Engineer: The binder covers a run of strands on an S4 domain protein from Anaerococcus, along with part of a helix and a loop. The surface mixes acidic, basic and hydrophobic side chains, and the binder is a nanobody.

The target sequence is: MRLDNLVSEFVNLSRSKAQTLIKRRLIKVNYQIIDNPSKIVEENSLISIRREGRFIFDKVIGKSKKDNYHIEYRKYK

The starting nanobody is: QVQLVESGGGSVQAGGSLRLSCAASGSIASLGTVAWFRQAPGKGREGVAVIHNGPIYADAVKGRFTISQDNAKNTLYLQMNSLKPEDTAMYYCAAIEHHISSKGWNTPEYYAYWGQGTQVTVSS

The two are predicted to dock like this:
Amino acid sequence: MRLDNLVSEFVNLSRSKAQTLIKRRLIKVNYQIIDNPSKIVEENSLISIRREGRFIFDKVIGKSKKDNYHIEYRKYK
Amino acid sequence: QVQLVESGGGSVQAGGSLRLSCAASGSIASLGTVAWFRQAPGKGREGVAVIHNGPIYADAVKGRFTISQDNAKNTLYLQMNSLKPEDTAMYYCAAIEHHISSKGWNTPEYYAYWGQGTQVTVSS
Repeated sequence: MRLDNLVSEFVNLSRSKAQTLIKRRLIKVNYQIIDNPSKIVEENSLISIRREGRFIFDKVIGKSKKDNYHIEYRKYK
Repeated sequence: QVQLVESGGGSVQAGGSLRLSCAASGSIASLGTVAWFRQAPGKGREGVAVIHNGPIYADAVKGRFTISQDNAKNTLYLQMNSLKPEDTAMYYCAAIEHHISSKGWNTPEYYAYWGQGTQVTVSS
């Protein structure tokens, strides 16, 4: 699952705006700053988004015909 | 376990309004995703509305239906205005503890908890 798609989903932003947040180094994946929007994020990873909270990407639960993954996730304070 | 109970269904003439309620037995705020589905005779269940980071609606109901949630009353609502005969269906509240992505919200198989449904009948 690409990081930019996850961030876009978690903060309800366009993928382009999510890429901007990632390039601004506002995102951590498993406690490490990741600034590559195309980073592949594995299931059960912790994604921290500055000022938005922490999220766990639990799993992919399905996929649309156009490569849109459907996911399950959790949000923390 | 979460139990969901829908109410507010009934018969109305075209152009009328109804407000559906979904009461949750547990804390609705602890559910990641809560949505409205409907099923017309001879058809599968289709998504109607969900609250995600704001409301998402099926195209057929945009501008006519409004979803809302009252955590203090532990209740999800669906305000249905300008009703059409095509809106005739059994309406269901569905939920799951985790968040479901904004893409895929309308897939019934992703939801763990379902109410019994409330019938909405719109006559011409």

Analyst: Numbering is sequential along each chain, without an antibody scheme. None of these binders has been made or assayed, so structures and outcomes alike are computed. Each candidate is compared with the reference, the best design so far.

Engineer: Evaluate binder Asn53 to Ile, Ser101 to Val and Tyr110 to Gly together: better, worse or equivalent?

Analyst: A much worse binder, by prediction. In the reference, CDR2's Asn53 rests against target Asn12. In CDR3, Ser101 hydrogen-bonds to target Ile71 through backbone and side chain, while Tyr110 lies against target Ile61 and His70, hydrogen-bonding to the latter. The candidate has no reliable pose, and the blame can't be divided.

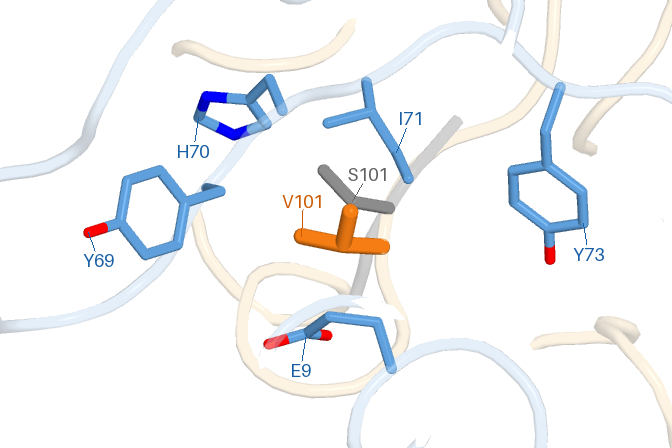
Ser101 to Val near target Glu9 and Ile71, with the old side chain gray, the new one orange and target residues blue. These views use one predicted model apiece and draw its polar contacts as dashes; a bond that most other predictions lack is treated as absent in the text.

Engineer: Does binder His99 to Tyr weaken the interaction?

Analyst: No, the predicted interaction is essentially unaffected. Both residues pair backbone to backbone with target Tyr73 and lie against it, and a contact with target Arg74 shifts to Lys75. That pairing probably matters more than which ring is present.

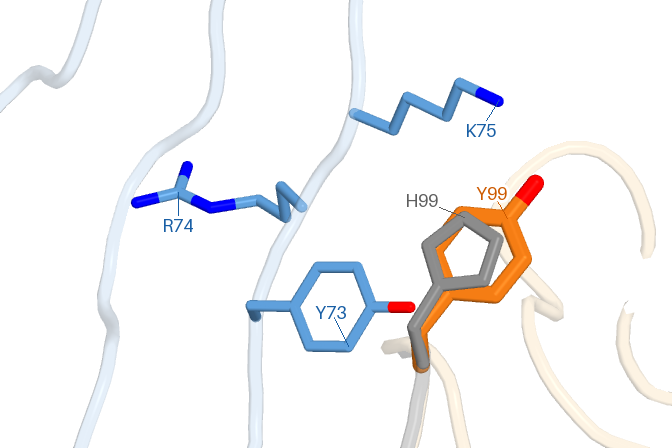
His99 to Tyr beside target Tyr73, Arg74 and Lys75.

Engineer: Summarise the consequence of binder Ser102 to Gln, Lys103 to His and Tyr110 to Met.

Analyst: Greatly reduced predicted binding. Ser102 hydrogen-bonds to target Glu9 in the helix, Lys103 touches target Asn68, and Met lacks Tyr110's ring and hydroxyl. With no credible complex, the effects can't be separated.

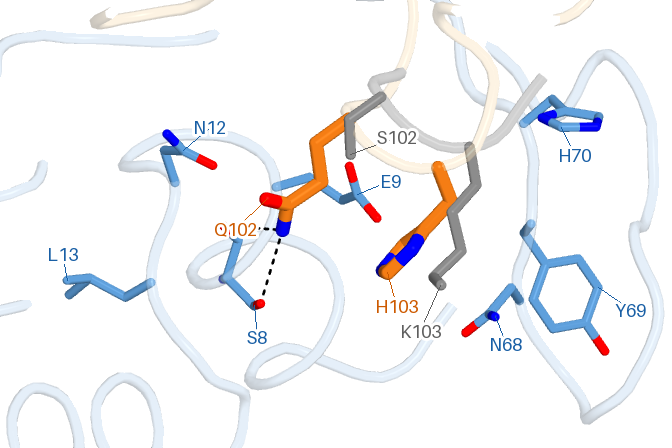
Ser102 to Gln and Lys103 to His near target Glu9, Asn68 and His70.

Engineer: Is binder His98 to Tyr with Ile100 to Glu and Ser101 to Asp an upgrade or a downgrade?

Analyst: A steep predicted downgrade, with no dependable pose. His98 sits against target Glu72 and Arg74, Ile100 against Ile61, and Ser101 against Glu9. Placing acids beside a hydrophobic residue and another acid could plausibly be costly.

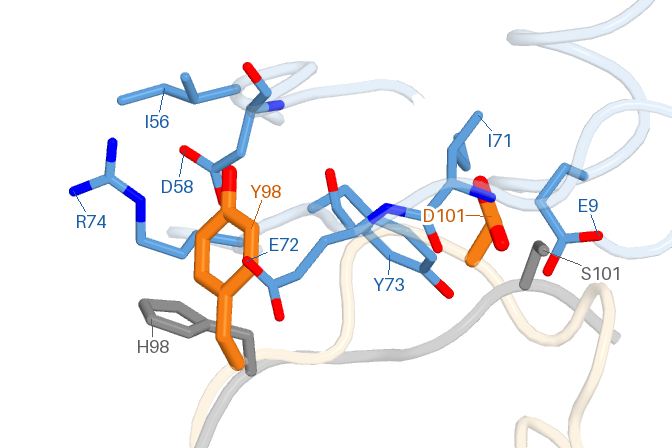
His98 to Tyr and Ser101 to Asp, overlaid on the reference pose near target Glu9, Glu72 and Arg74.

Engineer: Before I order binder His99 to Tyr, Ile100 to Val and Tyr110 to Arg, does that hurt?

Analyst: Yes, predicted binding suffers badly, and the placement becomes uncertain. Tyr99 is neutral alone, so suspicion falls on the other substitutions, which both alter side chains covering target Ile61.

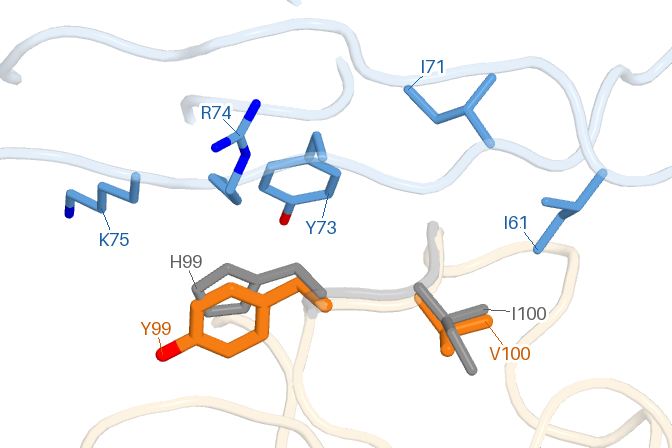
His99 to Tyr and Ile100 to Val, overlaid on the reference pose near target Ile61 and Tyr73.

Engineer: Evaluate binder Tyr110 to Thr alone.

Analyst: A far worse binder in the prediction, without a trustworthy pose. Thr has a hydroxyl but is probably too short to cover target Ile61 and reach His70. Changing this position is enough by itself to upset the modelled interface.

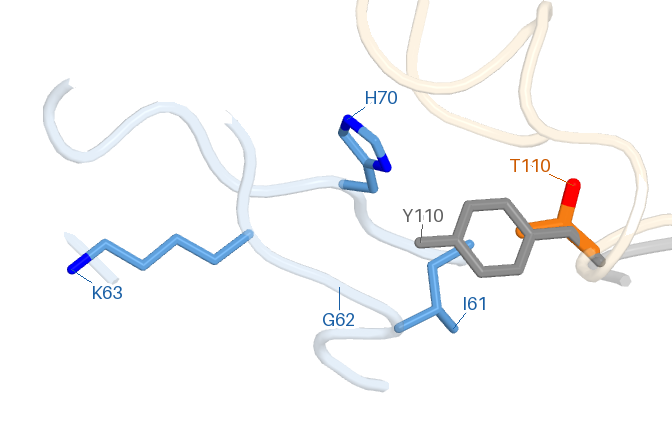
Tyr110 to Thr beside target Ile61 and His70.

Engineer: Does binder Ser102 to Asn weaken the interaction?

Analyst: Yes, it is predicted to weaken it. The backbone still bonds to target Glu9, but the side chain switches from Glu9 to Asn12. Binder His52 also loses its bond to Glu9, and Asn53 its contact with Asn12. The new bond apparently doesn't repay those losses.

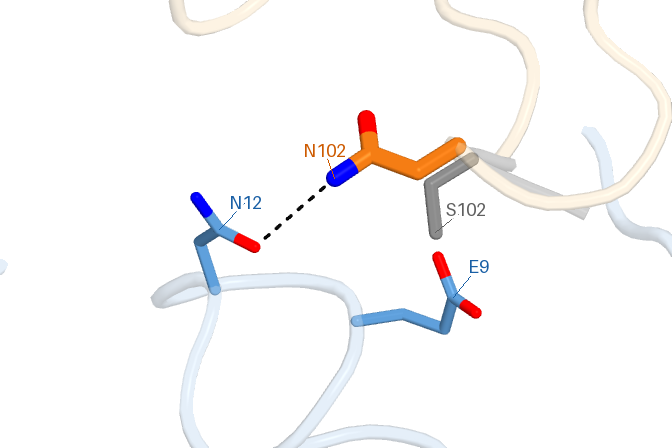
Ser102 to Asn beside target Glu9 and Asn12.

Engineer: Summarise binder His99 to Ala with Ser101 to Phe.

Analyst: Sharply reduced predicted binding, with no clear placement. Ala removes the ring lying against target Tyr73, and Phe puts bulk where a small hydroxyl bonds to the backbone of target Ile71. Either might disrupt the strand pairing.

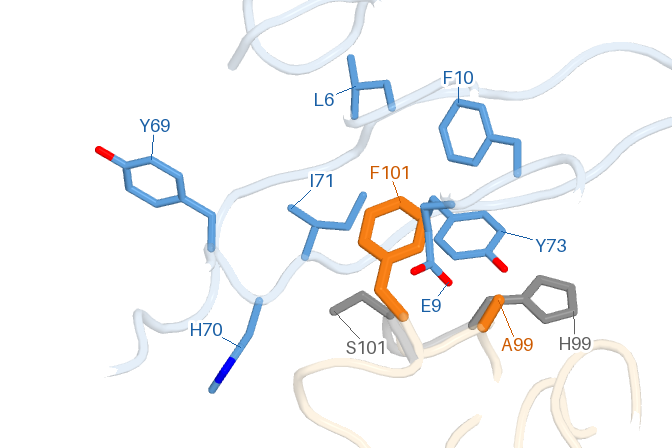
His99 to Ala and Ser101 to Phe, overlaid on the reference pose near target Ile71 and Tyr73.

Engineer: Binder Lys103 to Thr with Tyr110 to Arg: upgrade or downgrade?

Analyst: A large predicted downgrade, and the pose is unresolved. Lys103's contact with target Asn68 may matter, but replacing the ring over target Ile61 and His70 could be explanation enough.

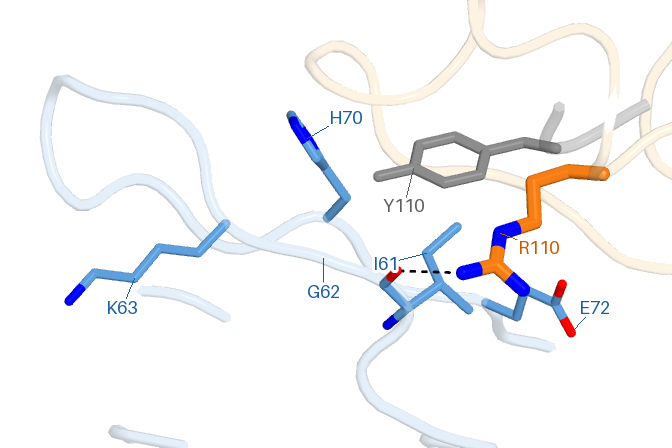
Tyr110 to Arg near target Ile61 and His70.

Engineer: Before binder Gly104 to Leu goes on the order sheet, does it hurt?

Analyst: Yes, severely, by prediction. Gly104 only grazes target His70, yet Leu leaves no convincing complex. The contacts don't explain this; perhaps the loop needs glycine's backbone freedom or has no room for a side chain.

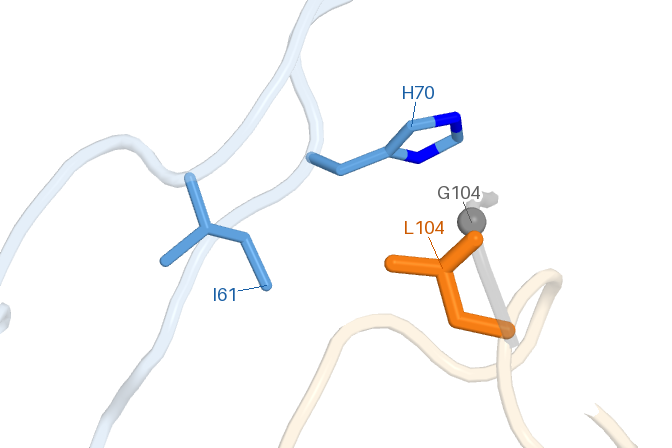
Gly104 to Leu near target Ile61 and His70.

Engineer: Evaluate binder Lys103 to Asp: better, worse or equivalent?

Analyst: A much better predicted binder. Lys merely rests against target Asn68, whereas Asp hydrogen-bonds to Ser64 and His70, and its backbone also bonds to His70. Binder His98 gains a bond to target Asp58, and Tyr110 now touches Gly62. These gains seem to outweigh having Glu9's like charge nearby and losing some contacts with target Glu9 and Asn12. This candidate becomes the reference.

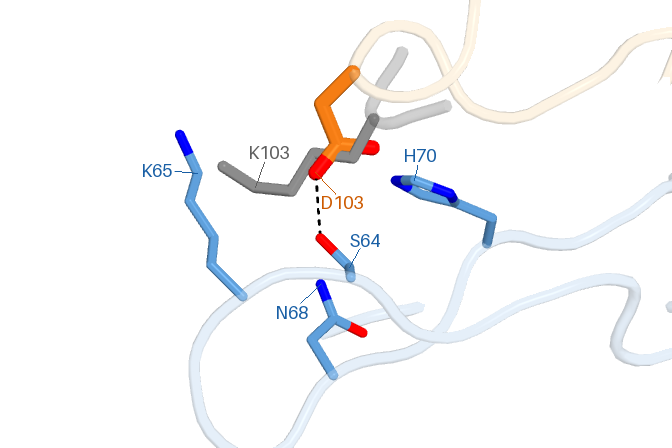
Lys103 to Asp near target Ser64, Asn68 and His70.

Engineer: Does binder Ser101 to Gly with Tyr110 to Trp weaken the interaction?

Analyst: Yes, greatly in the prediction, leaving no reliable pose. Gly gives up the hydroxyl that bonds to target Ile71. Trp stays aromatic but is larger and lacks the hydroxyl suited to His70. Neither change is isolated.

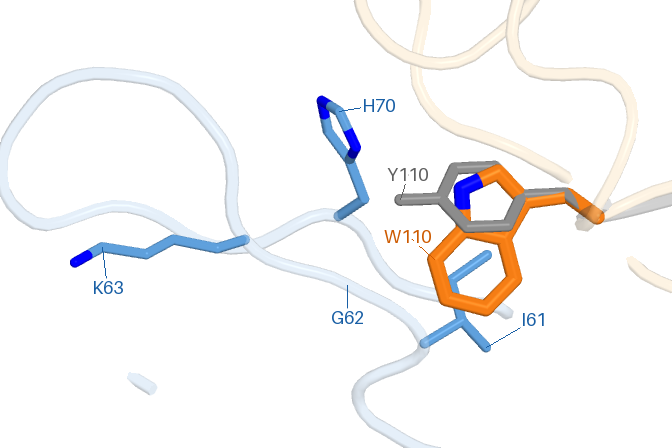
Tyr110 to Trp, overlaid on the reference pose near target Ile61, Gly62 and His70.

Engineer: Summarise binder His99 to Tyr with Thr107 to Ile.

Analyst: Enhanced predicted binding. Tyr99 keeps the pairing with target Tyr73 and again trades Arg74 for Lys75. Thr107 has no consistent contact, and Ile only brushes target His70, so the contacts don't readily explain the gain. Both substitutions enter the reference.

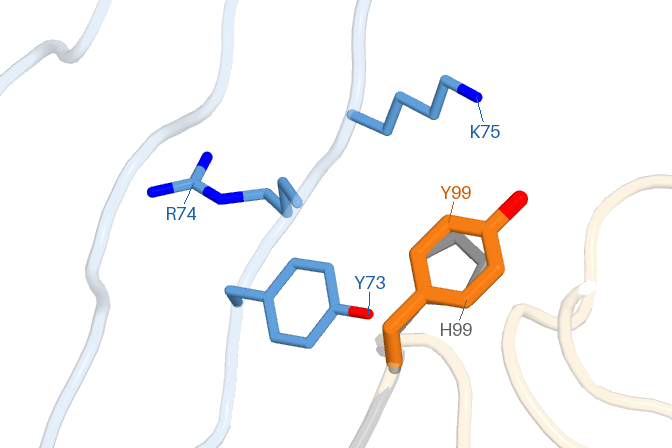
His99 to Tyr beside target Tyr73, Arg74 and Lys75.

Engineer: Is binder Ser101 to Phe with Asp103 to Glu an upgrade or a downgrade?

Analyst: A major predicted downgrade, with no credible placement. Phe may crowd the pairing with target Ile71, and the longer Glu may overshoot Ser64 and His70. Since they come together, Glu can't be judged alone.

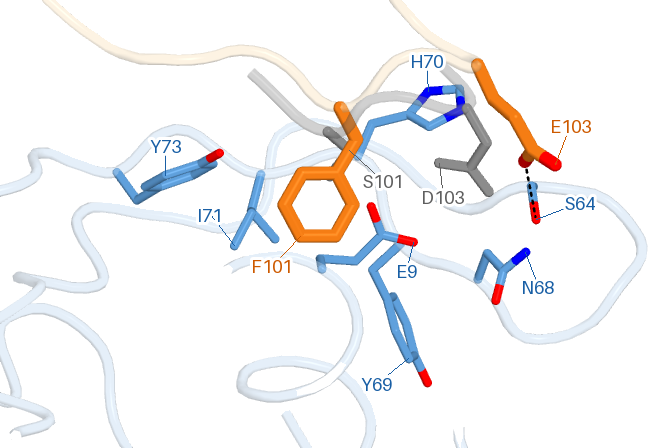
Ser101 to Phe and Asp103 to Glu near target Ser64, His70 and Ile71.

Engineer: Before I order binder His52 to Tyr, Tyr99 to Arg and Ile100 to Val, does that hurt?

Analyst: Yes, predicted binding suffers. Tyr52 retains the bond to target Tyr73 and adds one to Glu9, and Val100 still touches Ile61. Arg99 keeps the backbone pairing but brings positive charge close to target Lys75, a possible though unproven cause.

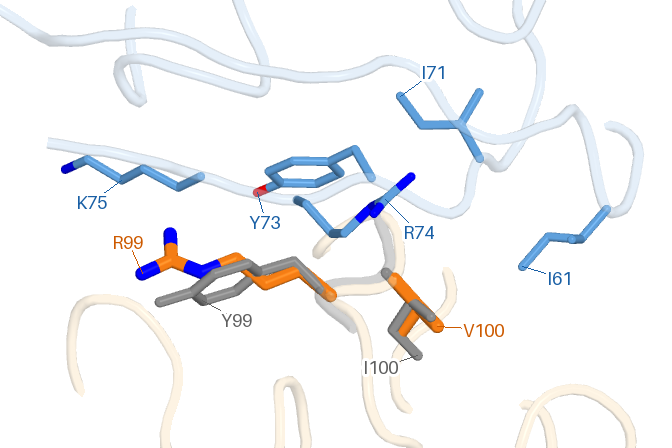
Tyr99 to Arg and Ile100 to Val near target Ile61, Tyr73 and Lys75.

Engineer: Evaluate binder His52 to Ser, Ile96 to His and His98 to Arg.

Analyst: A better binder, by prediction. Ile96 hardly reaches target Glu72, whereas His hydrogen-bonds to it. Arg98 forms salt bridges with target Asp58 and Glu72, despite Arg74 nearby. Ser52 gives up the bond to target Tyr73, binder Ile100 leaves Ile61, and Asp103's side chain releases His70. Better matching of the acidic patch probably compensates, though the credit is shared. All three join the reference.

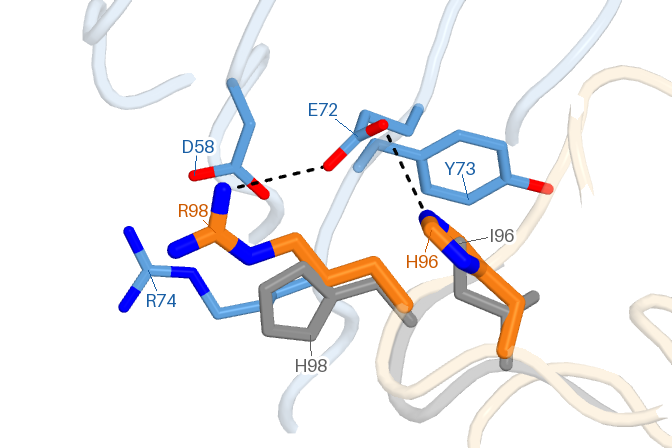
Ile96 to His and His98 to Arg near target Asp58, Glu72 and Arg74.

Engineer: Does binder Ile56 to Leu with Tyr99 to His weaken the interaction?

Analyst: No, it's essentially unchanged in the prediction. Neither residue at CDR2 position 56 keeps contact with the target, and His99 preserves the pairing with Tyr73 while touching Arg74 instead of Lys75. The reference stays.

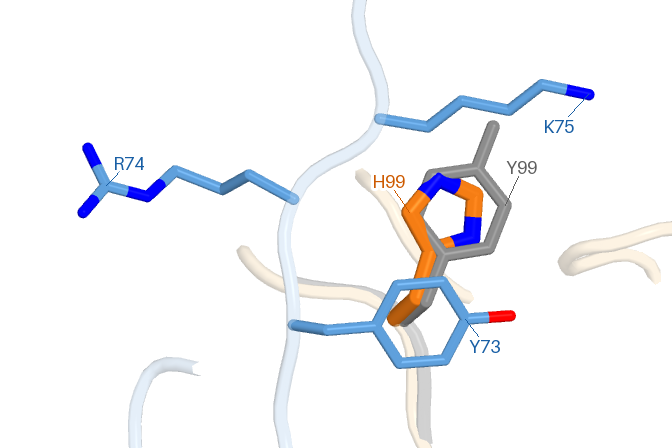
Tyr99 to His beside target Tyr73, Arg74 and Lys75.

Engineer: Summarise binder Ser102 to Asp, Ile107 to Lys and Tyr110 to His.

Analyst: Heavily reduced predicted binding. Asp102 keeps the backbone bond to target Glu9 but replaces the hydroxyl's bond with a like charge. Lys107, like Ile, just skims target His70. His110 still covers Ile61 and His70, but bonds to Ile61's backbone instead of His70. Repulsion from Glu9 may contribute, but it isn't isolated.

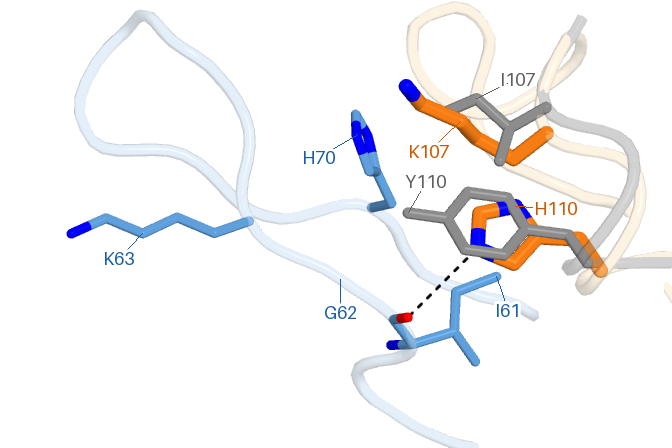
Ile107 to Lys and Tyr110 to His near target Ile61 and His70.

Engineer: Is binder Ser102 to Arg an upgrade or a downgrade?

Analyst: Neither; a predicted sideways move. Arg keeps the backbone bond to target Glu9, forms a salt bridge with it, and hydrogen-bonds to its backbone and to Asn12. Meanwhile, binder Asp103 loses its bond to target Ser64, which may cancel the gain. Ser102 stays.

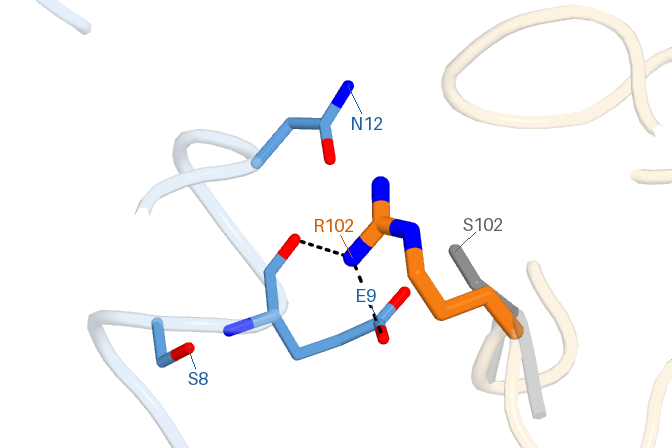
Ser102 to Arg beside target Ser8, Glu9 and Asn12.

Engineer: Which design is best overall?

Analyst: The one carrying Ser52, His96, Arg98, Tyr99, Asp103 and Ile107. It is predicted to bind far better than the start, with a confidently modelled interface.

Its sequence is: QVQLVESGGGSVQAGGSLRLSCAASGSIASLGTVAWFRQAPGKGREGVAVISNGPIYADAVKGRFTISQDNAKNTLYLQMNSLKPEDTAMYYCAAHERYISSDGWNIPEYYAYWGQGTQVTVSS

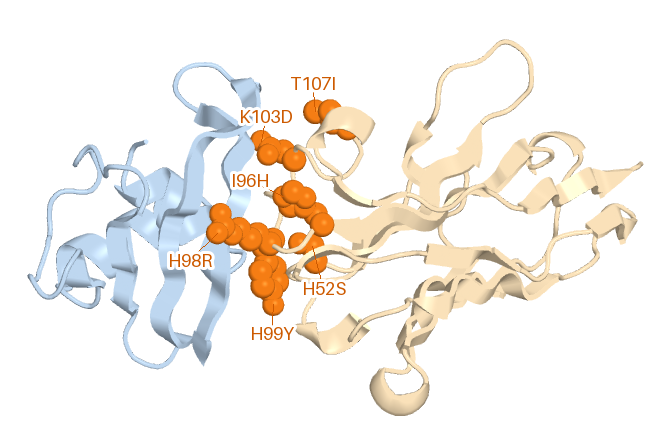
The final complex, with the target pale blue, the binder pale orange and the side chains that differ from the start as orange spheres.

Engineer: So what does this target want from a binder?

Analyst: The predictions favor a CDR3 that pairs with the target's strand, binder position 99 with Tyr73 and position 101 with Ile71. His or Tyr suits 99, and Ser is the safe choice at 101. They favor Tyr110 over target Ile61 and His70, and a short acid at 103 reaching target Ser64. His96 and Arg98, introduced together, suit the acidic patch of target Asp58 and Glu72. Position 102 does best with a side chain that bonds to target Glu9, either Ser or Arg.

They argue against replacing binder Tyr110, adding bulk at Gly104 or putting Asn at 102. On evidence from combined substitutions only, they also discourage changing Ser101, placing acids beside target Glu9 at 101 or 102, and putting positive charge at 99, next to target Lys75.